# An antibody Fv against an Mga helix-turn-helix domain-containing protein

Target, an Mga helix-turn-helix domain-containing protein from Bacillota (possibly a single domain): MQAQNFMRVEEVAQELGISKSHAYKVIHKLNAELREKGYLTISGRVNRNFFMEKFCYGKTGKED

Starting Fv, heavy and light variable domains: VH: QVQLVESGGVVVQPGGSLRLSCAASGFTFSDSHMHWVRQAPGKGLEWVSLILDFDNIKHYSDSVKGRFTISRDNSKNSLYLQMNSLRTEDTALYYCAKESDSDSSSITLDAWGQGTLVTVSS VL: QSVLTQPPSASGTPGQRVTISCSGSSANIGRYYVNWYQHLPGTAPKLLIYSSSSRPSGVPDRFSGSKSGTSASLAISGLQSEDEADYYCAALYNSDTYVFGGGTKLTVL

Here is the predicted structure of the unmutated complex.
């Protein structure tokens, strides 16, 4: 694993334009889904590729 | 310069309670994840607990879960460890440690205090 | 017993190369980076290696780390008397807990 593979809350908050408190809730929900799928998680951080898939491909476009 | 200064270690009886403090300076405390690590006499380092930089996300080793509570007050640049139901095996030097905020893929403790000694004995 | 297994001791003479092993599992070293800490009793522990193989500023390049599968190794080349210390590997475990190895006391003969 490399450092670029995970996003800290500051980066998630900046990318989504939300508070750090809200970004932690987003991270928690994404990591719950990842754990159900058997993927690697780190508490309080989120896999970059999964985040980008959920918010930068298909899903973010529908809600903006 | 990062500084972490632990305090509150004393002699206490089994079953008792004790609160440790760690005063932080030289970095943005509210952006840093914080840890407690301990070392029992003659033994190695044992991770105790962590708290993220915001709110209520906390994790504990199995050896202290249910008895210890980590907390922080970002307005005071302070980290705390509330220790309840103390046992003789909790006797240790307790370190406060700062997690690096530049490494997102691992937990790296890049600054440590000098420790505060807790002795649990009858 | 520690989740991460290290030999309890290691030794070498000045100028030699010494390695210290750290054996874990797929729940820790197999998934997460390994860090190494140097600890001289009576002082605070010191970060020696992070992200399995990177050195913080101020750590000499004779210290190196590596990881393969579920094991990691710390190598110290050009051994010096001041390298006599306790050495701990550490890694994240199951996404939310941190674990240290049992520690290795390095003696410089």
């Amino acid at each position: 694993m490399q450092a670029q593979n995970f996003m800290r809350v500051e980066e998630v908050a900046q990318e989504l334009g939300i508070s750090k408190s809200h970004a932690y809730k987003v991270i928690h929900k994404l990591n719950a889904e990842l754990r159900e799928k058997g993927y690697l998680t780190i508490s309080g951080r989120v896999n970059r590729n999964f985040f980008m898939e959920k918010f930068c491909y298909g899903k973010t476009g529908k809600e903006d | 310069q990062v500084q972490l200064v632990e305090s509150g270690g004393v002699v206490v009886q089994p079953g008792g309670s004790l609160r440790l403090s760690c005063a932080a300076s030289g970095f943005t405390f509210s952006d840093s994840h914080m840890h407690w690590v301990r070392q029992a006499p003659g033994k190695g380092l044992e991770w105790v607990s962590l708290i993220l930089d915001f709110d209520n996300i906390k994790h504990y080793s199995d050896s202290v879960k249910g008895r210890f509570t980590i907390s922080r007050d970002n307005s005071k640049n302070s980290l705390y460890l509330q220790m309840n139901s103390l046992r003789t095996e909790d006797t240790a030097l307790y370190y406060c440690a700062k997690e690096s905020d530049s490494d997102s893929s691992s937990i790296t403790l890049d600054a440590w205090g000098q420790g505060t000694l807790v002795t649990v004995s009858s | 017993q520690s989740v991460l297994t290290q030999p309890p001791s290691a030794s070498g003479t000045p100028g030699q190369r010494v390695t210290i092993s750290c054996s874990g599992s797929s729940a820790n070293i197999g998934r997460y980076y390994v860090n190494w800490y140097q600890h001289l009793p009576g002082t605070a522990p010191k970060l020696l290696i992070y992200s399995s193989s990177s050195r913080p500023s101020g750590v000499p390049d004779r210290f190196s780390g590596s990881k393969s599968g579920t094991s990691a190794s710390l190598a110290i080349s050009g051994l010096q008397s001041e390298d006599e210390a306790d050495y701990y590997c550490a890694a994240l475990y199951n996404s939310d807990t941190y674990v240290f190895g049992g520690g290795t006391k390095l003696t410089v003969l």

The site combined helical residues, including Lys20, Ser21 and Tyr24, with loop segments from Gln2 to Arg8 and from Leu40 to Arg45. In the starting design, CDR-H2 covered Tyr24, while H:Asp31 and H:Asp53 formed salt bridges with Lys20. CDR-H3 engaged Arg8, Arg45 and the N-terminal backbone, and the light chain lay against Leu40, Thr41 and Ile42.

H: and L: mark the binder's heavy and light chains, and unprefixed residues belong to the target. Numbering is sequential along each chain. All structures and outcomes here are computed predictions, with no affinity measurements behind them. Each round began from the current lead, the best design so far, and was compared with it.

## Round 1: H:S104D

H:S104D, in CDR-H3, ranked lower than the starting design and was dropped. The serine had hydrogen-bonded to the Phe6 backbone, rested against Arg8 and bonded to Arg45 through its main chain. With aspartate, the complex could not be placed reliably. The nearby arginines might seem to invite an acid, but a carboxylate cannot donate hydrogen bonds and is costly to bury, which may have mattered more.

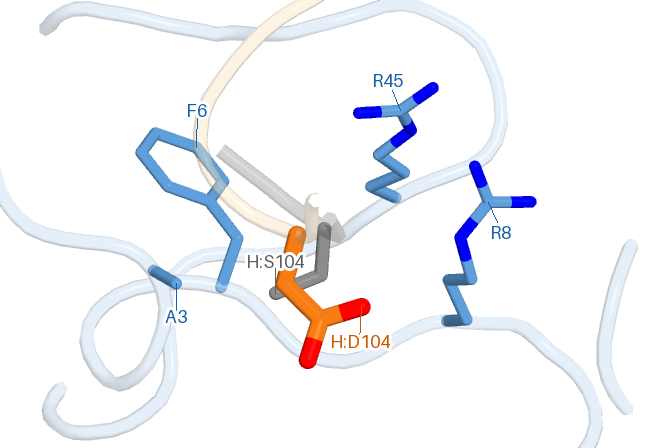
H:S104D laid onto the earlier pose near Phe6, Arg8 and Arg45, with the old side chain gray, the new one orange and target residues blue. Throughout, dashed lines are the polar contacts of just the one model drawn; the discussion ignores those that don't recur across predictions.

## Round 2: L:R31F

With L:R31F in CDR-L1, the modelled interface improved greatly, and the variant became the current lead. Arginine had leaned on Leu40 alone, whereas phenylalanine reached both Leu40 and Phe6. An aromatic ring probably suited this hydrophobic patch better than a charged side chain. Elsewhere, H:Asp103 gained a main-chain bond to Arg45, and H:Asp31 no longer sat close to the like charge of Glu10.

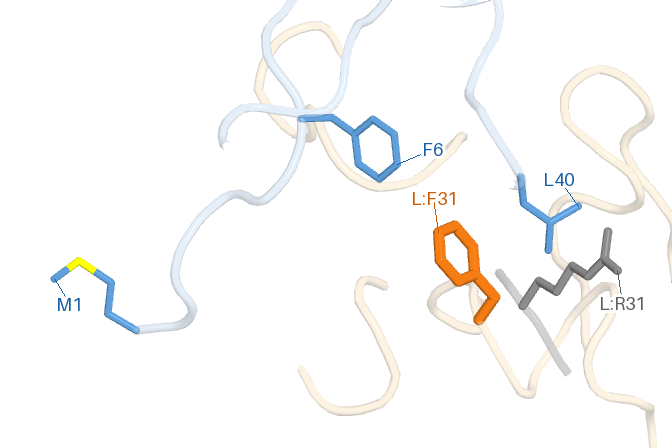
L:R31F with target residues Met1, Phe6 and Leu40.

## Round 3: H:S105N and L:L92I

Together, H:S105N and L:L92I were predicted to strengthen binding, and both were carried forward. In CDR-H3, H:Ser105 had bonded to the Asn5 backbone; the longer asparagine bonded to the Phe6 backbone and lay against Gln4. Its neighbor H:Ser104 lost its hold on Phe6 and Arg8. In CDR-L3, isoleucine kept leucine's hydrophobic contact with Ile42. An amide is a plausible partner for exposed loop backbone, but neither mutation was tested alone.

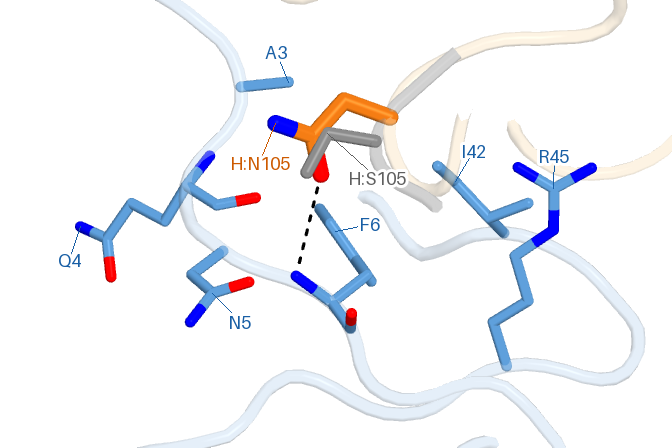
H:S105N beside Gln4, Asn5 and Phe6.

## Round 4: H:S100D and L:G30V

The modelled interface deteriorated with H:S100D and L:G30V, so the current lead stood. H:Asp100 merely preserved the serine's main-chain bond to Arg8. In CDR-L1, glycine had only grazed Met1, and valine now met Leu40. However, L:Phe31 lost both Phe6 and Leu40, suggesting that the new contact came at the expense of a more useful arrangement.

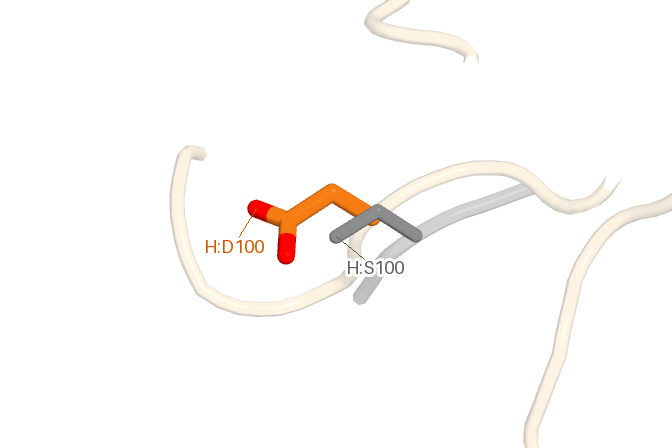
H:S100D, with no target residue near enough to be drawn.

## Round 5: L:Y32F

L:Y32F ranked about level with the current lead and was not adopted. Phenylalanine kept the ring against Leu40 and Ile42 but, lacking a hydroxyl, gave up the hydrogen bond to the Thr41 backbone. The salt bridge from H:Asp31 to Lys20 also disappeared. The ring therefore seemed to matter more here than the hydroxyl.

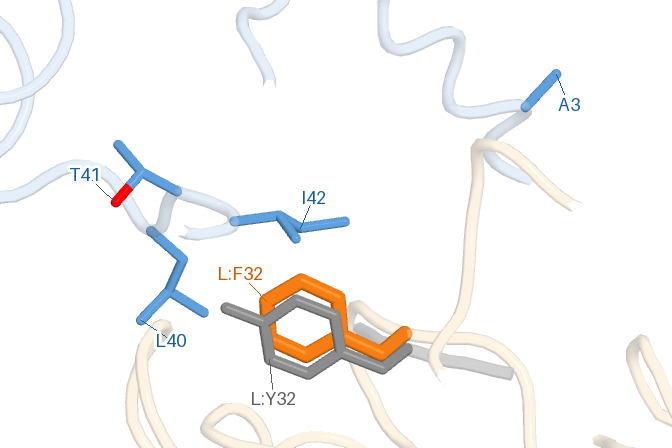
L:Y32F beside Leu40, Thr41 and Ile42.

## Round 6: L:G30I

L:G30I was predicted to weaken binding and was set aside. Unlike glycine, isoleucine reached Leu40, but L:Phe31 again came away from Phe6 and Leu40, and H:Asp103 lost its bond to Arg45. New hydrogen bonds from CDR-H3 to Ala3 and Gln4 apparently did not compensate.

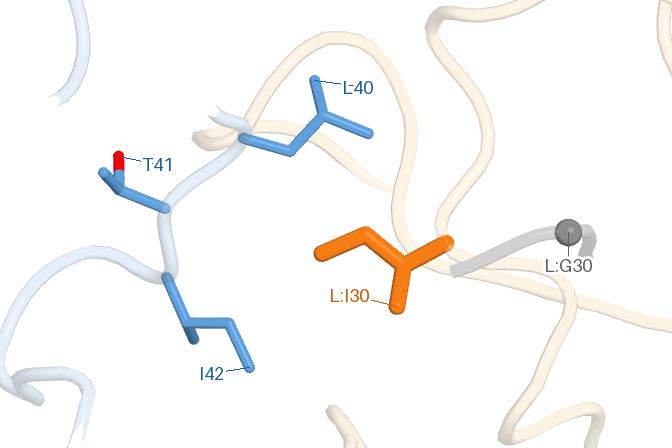
L:G30I near Leu40, Thr41 and Ile42, with the old binder laid onto the new pose.

## Round 7: H:L52T and L:G30L

Combining H:L52T with L:G30L gave a design that ranked far lower, and neither was kept. In CDR-H2, leucine had rested against Tyr24, which the shorter, more polar threonine scarcely reached. L:Leu30 found no stable partner, and L:Phe31 lost Phe6. Hydrophobic contact thus thinned on both chains, and either loss could have contributed.

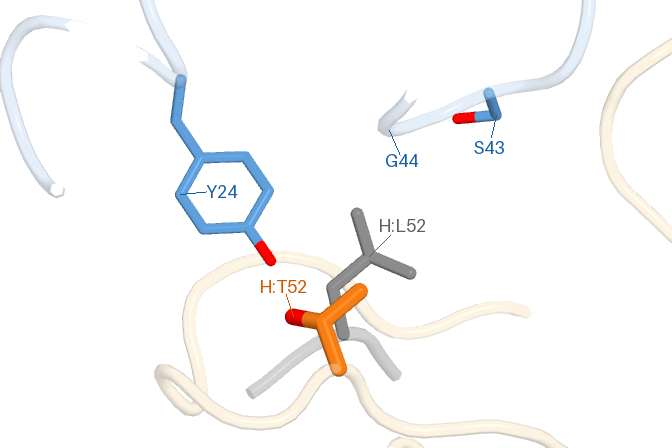
H:L52T with Tyr24, Ser43 and Gly44.

## Round 8: L:G30V

On its own, L:G30V made the modelled interface deteriorate, leaving the current lead unchanged. Valine again met Leu40 while L:Phe31 lost Phe6 and Leu40, so this mutation was enough to produce the pattern of round 4. Every replacement of L:Gly30 had separated L:Phe31 from Phe6. Glycine's small size or backbone flexibility probably let that ring settle into place.

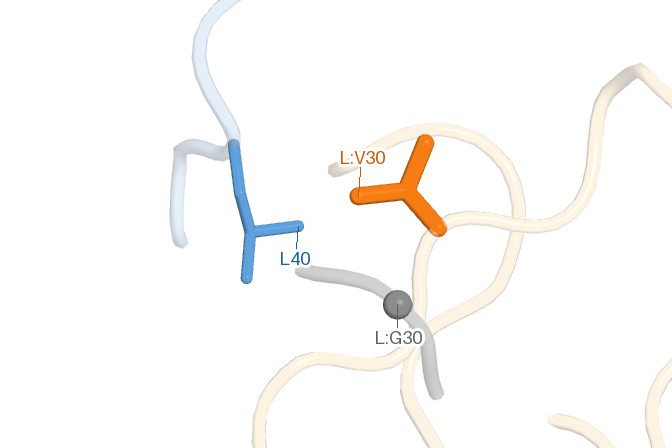
L:G30V next to Leu40, with the old binder laid onto the new pose.

## Round 9: H:S104N and L:Y33G

The pair H:S104N and L:Y33G ranked higher and became the current lead. By this stage H:Ser104 offered only its main-chain bond to Arg45. Asparagine kept that, lay against Arg8 and added hydrogen bonds to Arg8 and the Phe6 backbone. In CDR-L1, glycine gave up the tyrosine's contact with Gln2. H:Glu99 and H:Ser100 also lost their bonds to Arg8. A neutral amide that both donates and accepts hydrogen bonds may have fitted where aspartate had not, although removing the tyrosine could also have helped.

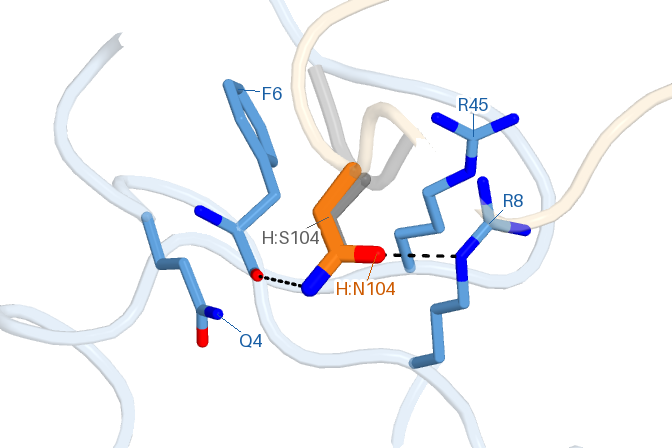
H:S104N among Gln4, Phe6, Arg8 and Arg45.

## Round 10: H:N104R

H:N104R left predicted binding essentially unchanged, and asparagine was retained. Arginine stayed against Arg8 and kept the main-chain bond to Arg45, but traded the hydrogen bonds to Phe6 and Arg8 for a salt bridge with Glu11. It also approached the like charge of Arg48, so gains and losses may have cancelled. The nearby Glu11 offered another possible reason for aspartate's poor showing here.

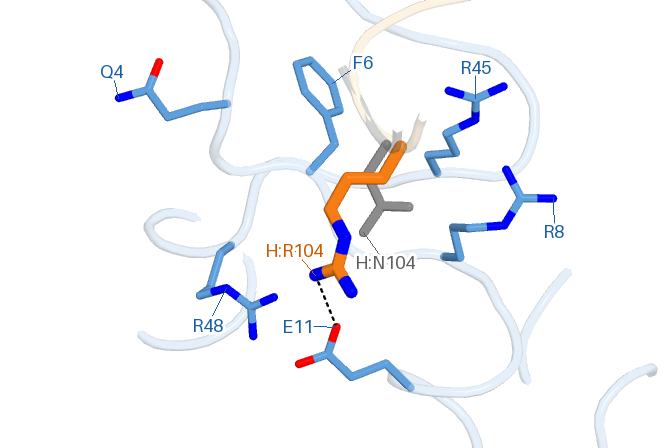
H:N104R with Phe6, Arg8, Glu11, Arg45 and Arg48.

## Round 11: H:N104D and H:N105E

H:N104D with H:N105E was predicted to weaken binding sharply, and both were discarded. Between them, the asparagines had bonded to Arg8 and to the backbone of Ala3, Asn5 and Phe6. The acidic variant yielded no trustworthy binding geometry. Replacing hydrogen-bond donors with adjacent negative charges was a likely cause, consistent with round 1, though the glutamate's share remained unknown.

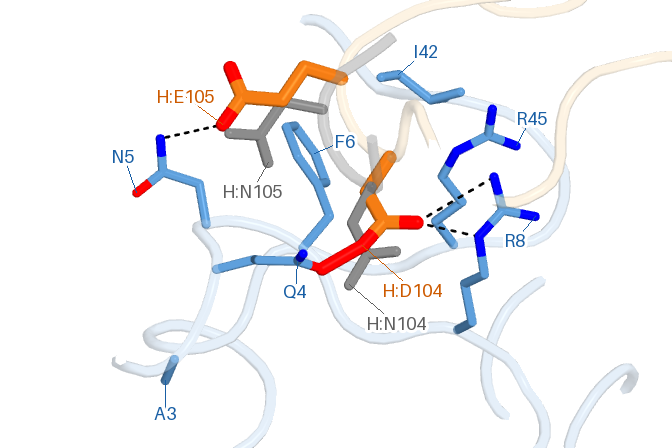
H:N104D and H:N105E near Ala3, Asn5, Phe6, Arg8 and Arg45.

## Round 12: H:D103Q and H:S106L

The modelled interface deteriorated markedly with H:D103Q and H:S106L, and the current lead stayed. The original CDR-H3 residues had made main-chain bonds to Arg8 and Arg45, respectively. Glutamine only brushed the target, while leucine lay against Ala3 and Ile42 instead of bonding to Arg45. H:Asn104 also lost its hydrogen bonds to Phe6 and Arg8. The larger side chains may have shifted the loop out of register.

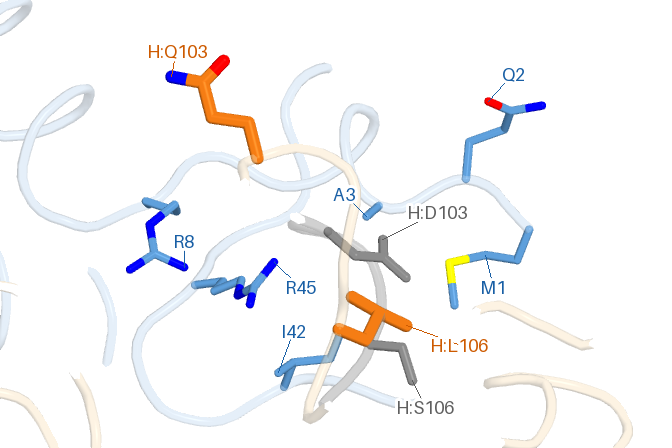
H:D103Q and H:S106L with Ala3, Arg8, Ile42 and Arg45.

## Round 13: H:S100E and L:N94L

H:S100E plus L:N94L ranked lower and went no further. Glutamate, like the serine before it, hardly touched Arg8 and formed no salt bridge. In CDR-L3, asparagine had been marginally in contact with Arg35, and leucine had no lasting partner. These small contact changes did not explain the decline.

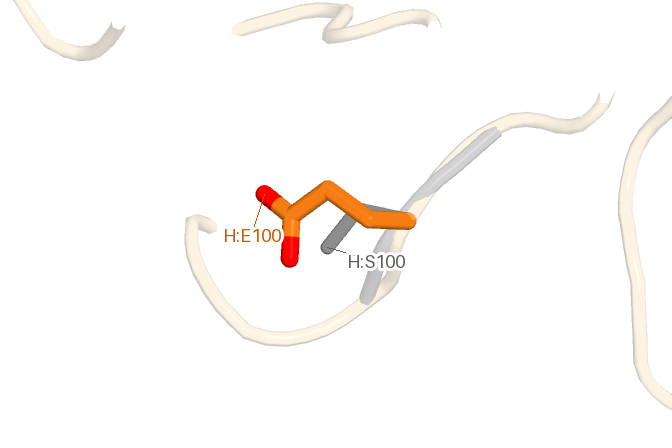
H:S100E, with no target residue close enough to appear.

## Round 14: H:L52P and H:S106P

Predicted binding weakened greatly with H:L52P and H:S106P, so neither was retained. The original residues had supplied contact with Tyr24 and a main-chain bond to Arg45; the variant could not be positioned with confidence. Proline restricts backbone geometry and lacks an amide hydrogen, so it could have distorted either loop.

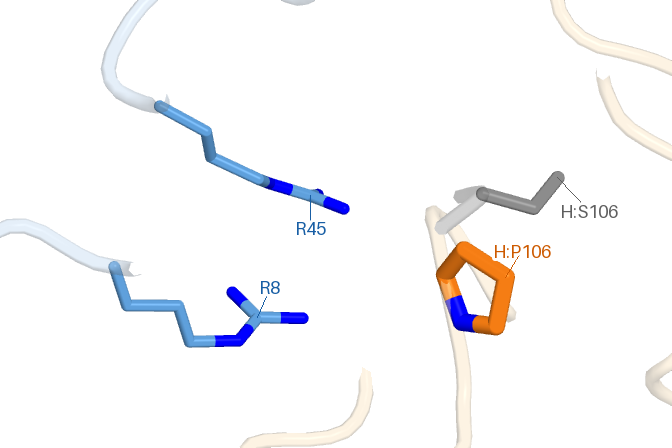
H:S106P near Arg8 and Arg45, with the variant laid onto the earlier pose.

## Round 15: H:F54E and H:I107F

With H:F54E and H:I107F, the modelled interface held roughly steady, and the current lead was kept. In CDR-H2, phenylalanine had covered Lys20, Ser21 and Tyr24; glutamate retained only Tyr24 and did not pair with Lys20. In CDR-H3, isoleucine had just skimmed Arg45, whereas phenylalanine lay against both Arg45 and Ile42. A gain at one position may have offset a loss at the other.

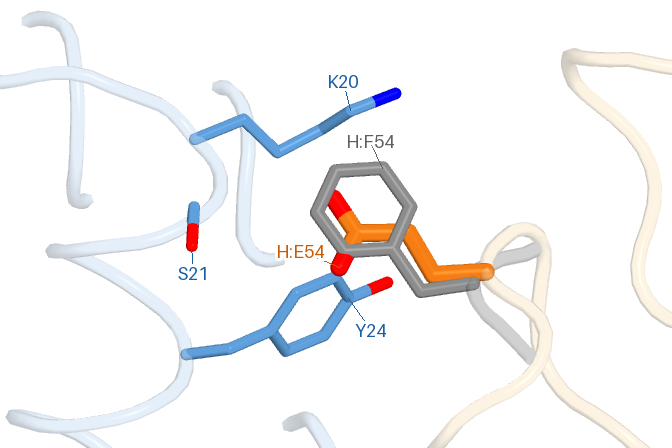
H:F54E beside Lys20, Ser21 and Tyr24.

## Round 16: L:Y32D and L:N94T

L:Y32D with L:N94T ranked much lower and was not taken forward. Tyrosine had rested against Ile42 and bonded to the Thr41 backbone, but aspartate kept only a faint contact with Ile42. Position L:94 stayed peripheral, drifting from Arg35 toward Leu40. Since phenylalanine had been tolerated at L:32, exchanging the ring for a charge beside a hydrophobic residue was a plausible cause, though it was not isolated.

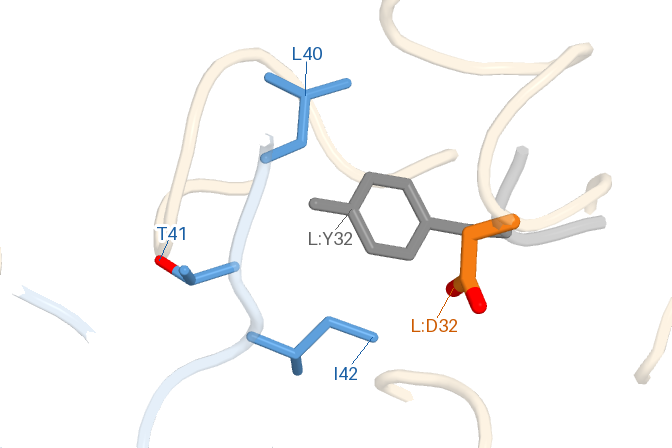
L:Y32D with Leu40, Thr41 and Ile42.

## The final design

The best design came from round 9 and carried H:S104N, H:S105N, L:R31F, L:Y33G and L:L92I. It ranked far higher than the start, and its interface was predicted with confidence.

Final sequence: VH: QVQLVESGGVVVQPGGSLRLSCAASGFTFSDSHMHWVRQAPGKGLEWVSLILDFDNIKHYSDSVKGRFTISRDNSKNSLYLQMNSLRTEDTALYYCAKESDSDNNSITLDAWGQGTLVTVSS VL: QSVLTQPPSASGTPGQRVTISCSGSSANIGFYGVNWYQHLPGTAPKLLIYSSSSRPSGVPDRFSGSKSGTSASLAISGLQSEDEADYYCAAIYNSDTYVFGGGTKLTVL

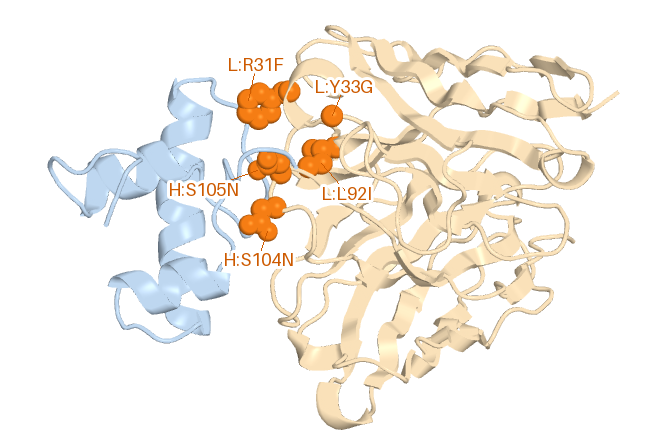
The whole final complex, with the target pale blue, the binder pale orange and side chains that differ from the start as orange spheres.

## What this target wants from a binder

The predictions favored aromatic cover for Phe6, Leu40 and Ile42. Phenylalanine at L:31 gave the clearest single gain, and appeared to need glycine beside it at L:30. Tyrosine or phenylalanine served at L:32, while L:Ile92 also contacted Ile42.

Along the N-terminal loop, the predictions favored side chains able to donate hydrogen bonds. Asparagine occupied H:104 and H:105, each introduced alongside another mutation, and arginine was tolerated at H:104. H:Asp103 and H:Ser106 held Arg8 and Arg45 through the main chain.

On the helical side, the preferred design surrounded Tyr24 with hydrophobic H:Leu52, H:Phe54 and H:Ile57. Its acids sat opposite basic residues: H:Asp31 and H:Asp53 at Lys20, H:Glu99 at Arg45 and L:Asp96 at Arg35. Those salt bridges were not tested directly.

The predictions argued against aspartate at H:104 and branched side chains at L:30. Paired mutations also cautioned, less conclusively, against acids at H:100, H:105 and L:32, threonine or proline at H:52, glutamine at H:103, and leucine or proline at H:106.